# Editing a nanobody against mesencephalic astrocyte derived neurotrophic factor

The target was mesencephalic astrocyte derived neurotrophic factor.

Target sequence: RRMWATQGLAVALALSVLPGGRALRPGDCEVCISYLGRFYQDLKDRDVTFSPSSVEKELIKFCREARGKENRLCYYIGATDDAATKIINEVSKPLAHHIPVEKVCEKLKKKDSQICELKYDKQIDLSTVDLKKLRVKELKKILDDWGETCKGCAEKSDYIRKINELMPKYAPKAAGSRTDL

Starting nanobody, numbered sequentially along the chain: EVQLVESGGGVVQPGRSLRLSCAASGFTISKYSMHWVRQAPGKGLEWIGNIDDDGEIAYNPSLKSLVTISRDDSTNTLYLQMNSLRAEDTAIYYCAKAAEGGGGGPGIKNLDYWGKGTLVTVSS

All structures and effects on binding were computed predictions rather than measurements.

## The edge of CDR2

The first mutant carried Y59H in CDR2, an edit predicted to leave affinity about the same. Binder Y59 had hydrogen-bonded to target Q114 through its backbone, and histidine kept that bond, which suggested that tyrosine itself was not required.

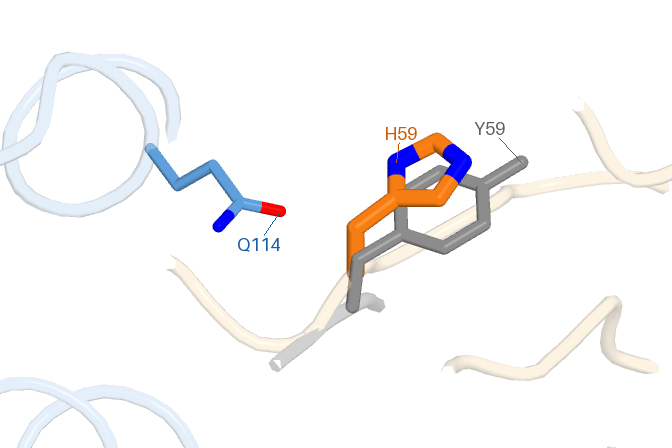
Y59H beside target Q114, with the old side chain in gray, the new one in orange and the target in blue. These views use one predicted model apiece and draw its polar contacts as dashes; the discussion ignores those that don't recur across predictions.

With A58K, the prediction was for weaker binding. Binder A58 had only grazed target R72, Y76 and Q114, and the lysine mutant could not be placed reliably on the target. A long, positive side chain may have been crowded there or repelled by R72.

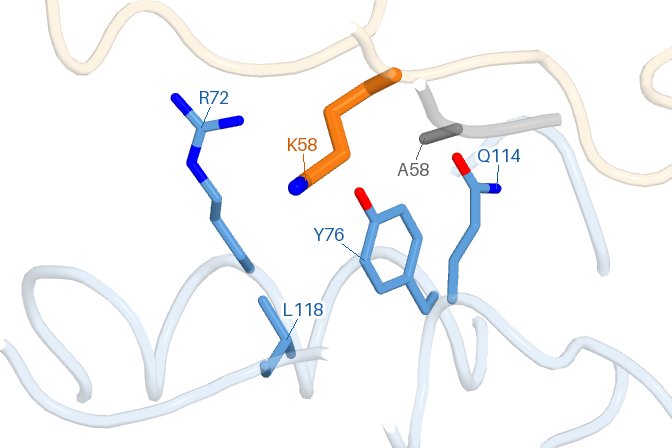
A58K with target R72, Y76, Q114 and L118.

## The CDR3 and CDR2 loops

K109I, in CDR3, was modelled as an affinity-neutral change. The lysine had made glancing contact with target D82, whereas isoleucine found no lasting partner. The salt bridge from binder D52 to target R72 also disappeared, at no evident cost.

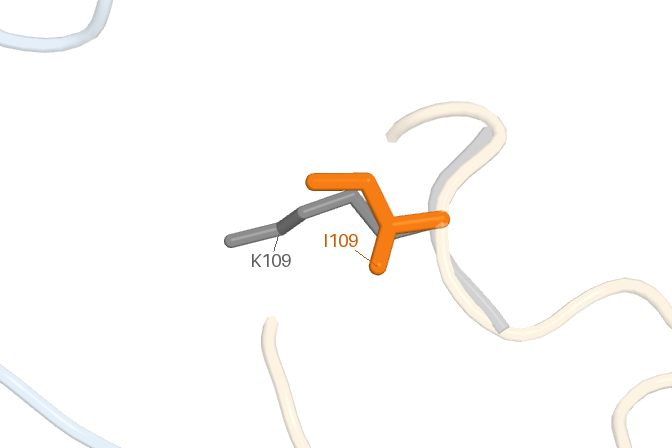
K109I, with the old binder superimposed on the new pose.

Incorporating D53W in CDR2 was not expected to alter affinity. The aspartate's salt bridge to target K137 gave way to packing of the indole against target K141. Either the new contact compensated for the old, or neither contributed much.

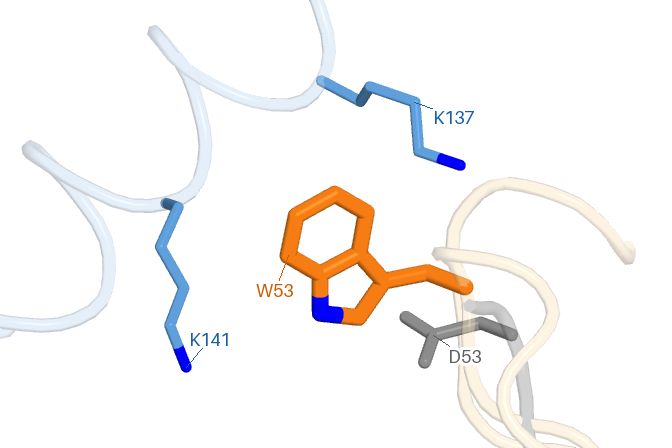
D53W with target K137 and K141.

According to the prediction, G55S would make binding no different. Neither glycine nor serine at this CDR2 position engaged the target consistently, so the added hydroxyl probably had nothing to act on.

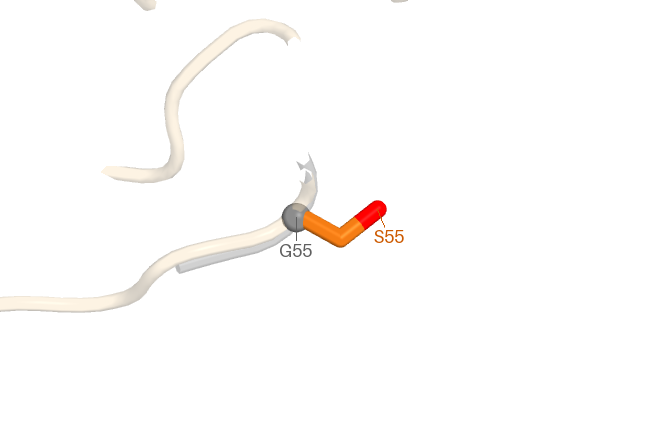
G55S, with the old binder overlaid on the new pose.

The CDR3 mutant P106I was neutral for computed affinity. Proline had rested against target R72 and Y75. In a shifted pose, isoleucine retained those contacts, reached target Y76 and formed a backbone hydrogen bond to target N71. The broader contact brought no gain, but it indicated that the proline ring was dispensable.

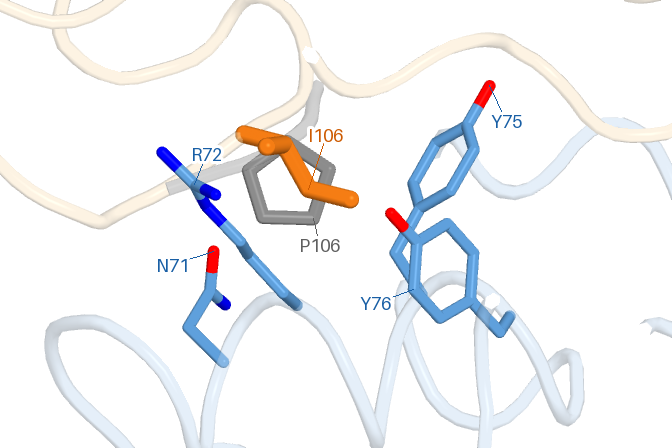
P106I with target N71, R72, Y75 and Y76, the old binder superimposed on the new pose.

## CDR2 opposite target K69, Q114 and K137

Introducing E56W was predicted to reduce affinity. Binder E56 had formed a salt bridge with target K69, and the mutant yielded no dependable binding pose. Loss of the negative charge beside a basic surface, the bulk of tryptophan, or both could have been responsible.

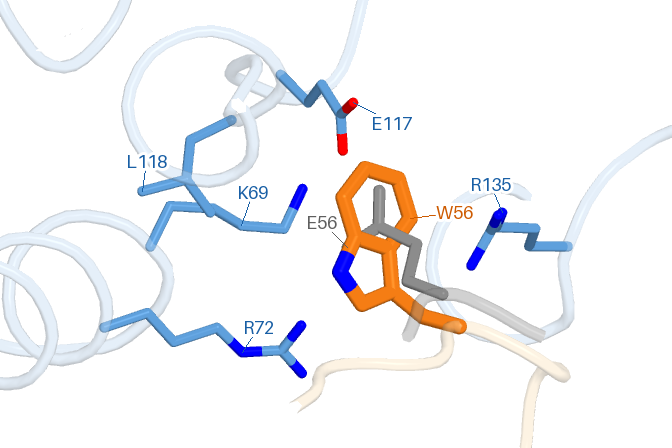
E56W with target K69, R72, E117, L118 and R135.

As modelled, Y59D would make binding weaker. The parent's backbone bond to target Q114 could not be assessed in the mutant, whose placement was uncertain. Because histidine had been tolerated, a ring may have supported the local backbone in a way that a short, charged side chain could not.

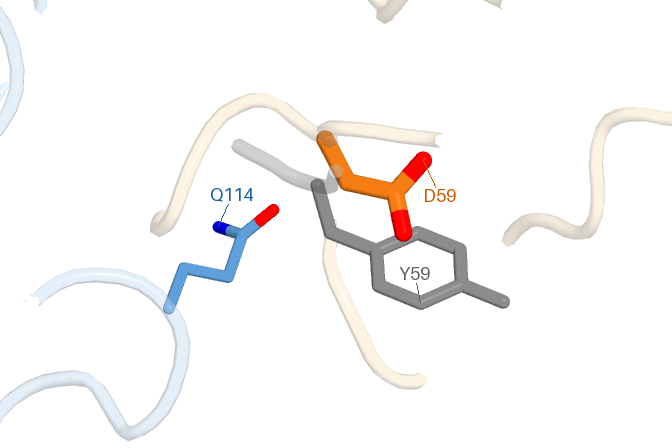
Y59D beside target Q114.

Y59W was an affinity-neutral change in the predicted complex. Tryptophan preserved the backbone bond to target Q114 and also lay against that residue, while the backbone of binder I108 gained a hydrogen bond to target D82. Aromatic residues thus appeared interchangeable at position 59, with no advantage for the largest.

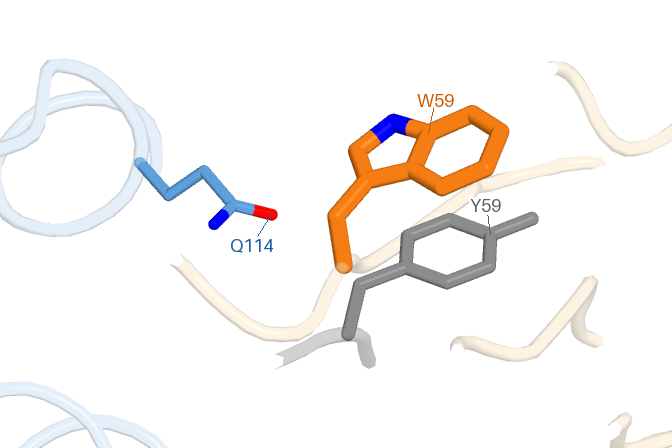
Y59W beside target Q114.

Incorporating D54T left the expected affinity essentially unchanged. The salt bridge from binder D54 to target K137 dwindled to a marginal contact with threonine. Together with D53W, this suggested that neither aspartate's pairing with K137 was individually important.

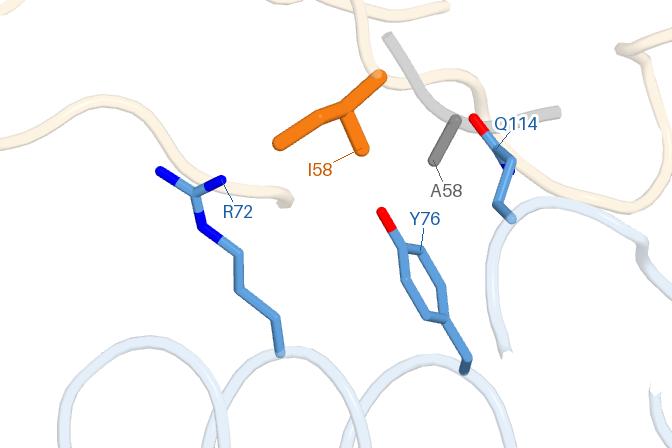
A58I with target R72, Y76 and Q114.

The tenth mutant, A58I, which was tested just before D54T, was predicted to bind more weakly. Alanine had sat lightly against target R72, Y76 and Q114, but isoleucine gave no trustworthy pose. Since an uncharged side chain had also fared poorly, size seemed a simpler explanation than charge for the A58K result.

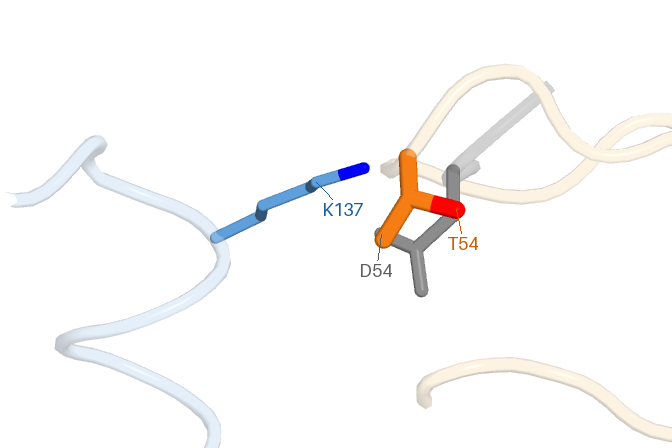
D54T beside target K137.

A58G was computed to be an affinity-enhancing change, and this mutant replaced the starting design as the parent. Glycine, like alanine, only brushed target R72, Y76 and Q114, but binder N50 gained a hydrogen bond to R72. Removing the methyl group may have given that arginine room or let the binder backbone adjust, consistent with the poorer results for lysine and isoleucine.

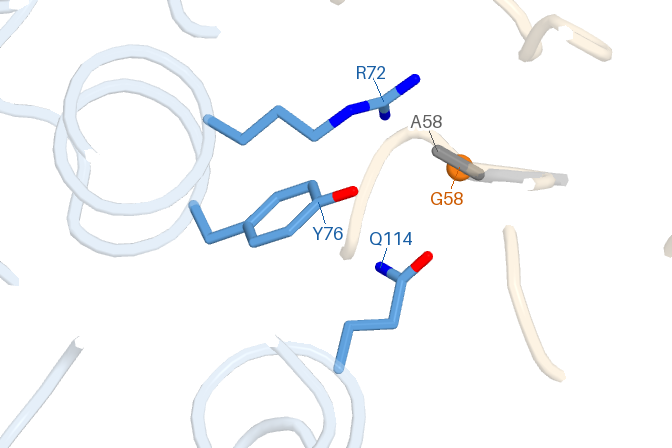
A58G with target R72, Y76 and Q114.

## CDR3 opposite target D82 and residues 67 to 72

Adding K109R to the A58G parent was not predicted to alter affinity. Arginine turned the lysine's faint contact with target D82 into a salt bridge, and the backbone of binder I108 bonded to the same aspartate. As with Y59W, closer engagement of D82 appeared to add little, and the edit was not retained.

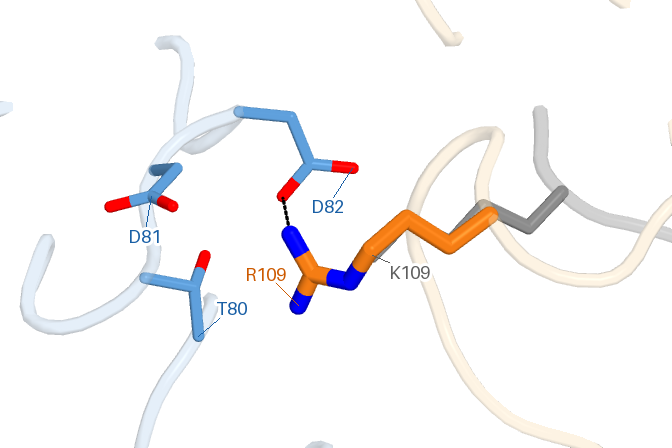
K109R with target T80, D81 and D82.

The prediction for P106E was stronger binding, and A58G/P106E became the parent. Whereas proline had lain against target R72 and Y75, glutamate packed against target R67 and hydrogen-bonded to the backbone of target G68. The pose shifted, bringing binder W47 against R72 and allowing hydrogen bonds from binder N60 to Y75 and from the backbone of binder G104 to R72. The parent's salt bridges from binder D52 and E56 to R72 were lost.

A carboxylate can accept a backbone hydrogen bond and complement a nearby arginine, which neither proline nor isoleucine can do through its side chain. That may explain the different outcome from P106I, although the benefit could also have come from the wider rearrangement.

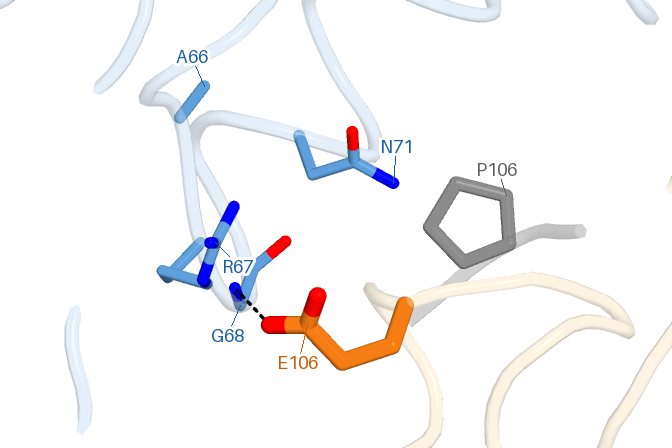
P106E with target A66, R67, G68 and N71, the old binder overlaid on the new pose.

G104Y was an affinity-reducing change in the modelled complex. Glycine's backbone bond to target R72 was replaced by packing of tyrosine against target G68 and K137, and binder D53 gained a salt bridge to target R135. However, binder E106 lost its contacts with target R67 and G68, and binder N60 lost its bond to target Y75. The ring probably displaced interactions more useful than those it supplied.

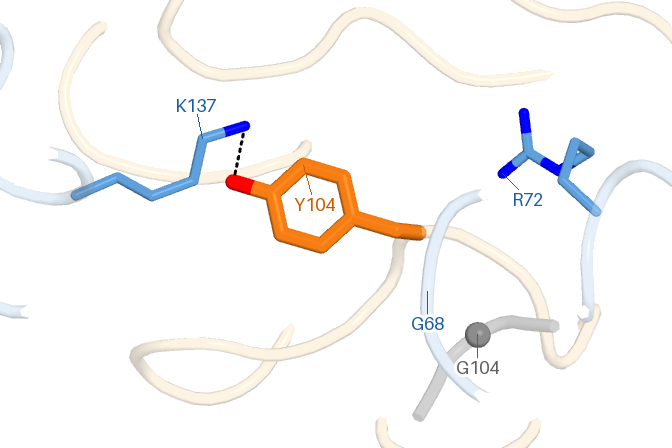
G104Y with target G68, R72 and K137.

Incorporating G102S into the A58G/P106E parent was predicted to boost affinity, and the edit was kept. Neither glycine nor serine made a persistent contact with the target, although binder E106 gained packing against target N71. The contacts did not fully explain the result; serine may have acted indirectly by restricting the glycine-rich loop.

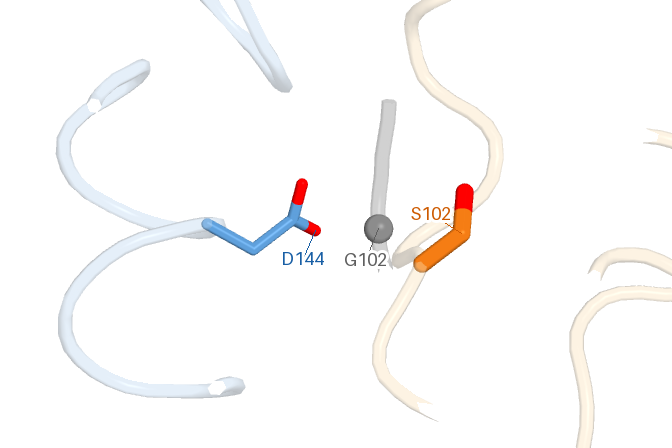
G102S with target D144.

## The interface as a whole

The best design was A58G/G102S/P106E, whose predicted binding was far better than that of the starting nanobody.

Final sequence: EVQLVESGGGVVQPGRSLRLSCAASGFTISKYSMHWVRQAPGKGLEWIGNIDDDGEIGYNPSLKSLVTISRDDSTNTLYLQMNSLRAEDTAIYYCAKAAEGSGGGEGIKNLDYWGKGTLVTVSS

Its interface was modelled with confidence. In the binder framework, W47 packed against target R72 and Y75, N60 hydrogen-bonded to Y75, P61 lay against Y75 and Y76, and K64 formed a salt bridge with D112 while resting on Q114. In CDR2, N50 bonded to target R72 and the Y59 backbone to target Q114. In CDR3, the backbones of G104 and G105 bonded to target R72, with G105 also reaching target N71. Binder E106 packed against target R67 and N71 and formed a salt bridge with R67.

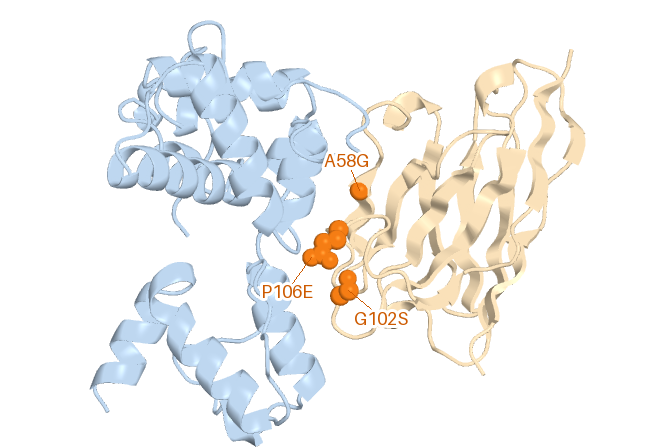
The final complex, with the target in pale blue, the binder in pale orange and side chains that differ from the start as orange spheres.

Overall, the predictions favored a binder that surrounded target R72 and Y75 while reaching R67 and Q114. Binder W47, N50, N60, P61, K64 and G105 carried much of that interface through ring packing, hydrogen bonds and charge pairing, although no edit tested them. Among the edited positions, the predictions favored glycine at 58, an aromatic residue at 59, serine at 102, glycine at 104 and glutamate at 106. They disfavored large side chains at 58, tryptophan in place of E56, aspartate at 59 and tyrosine at 104, and gave no reward for extra contacts with target D82 or K141.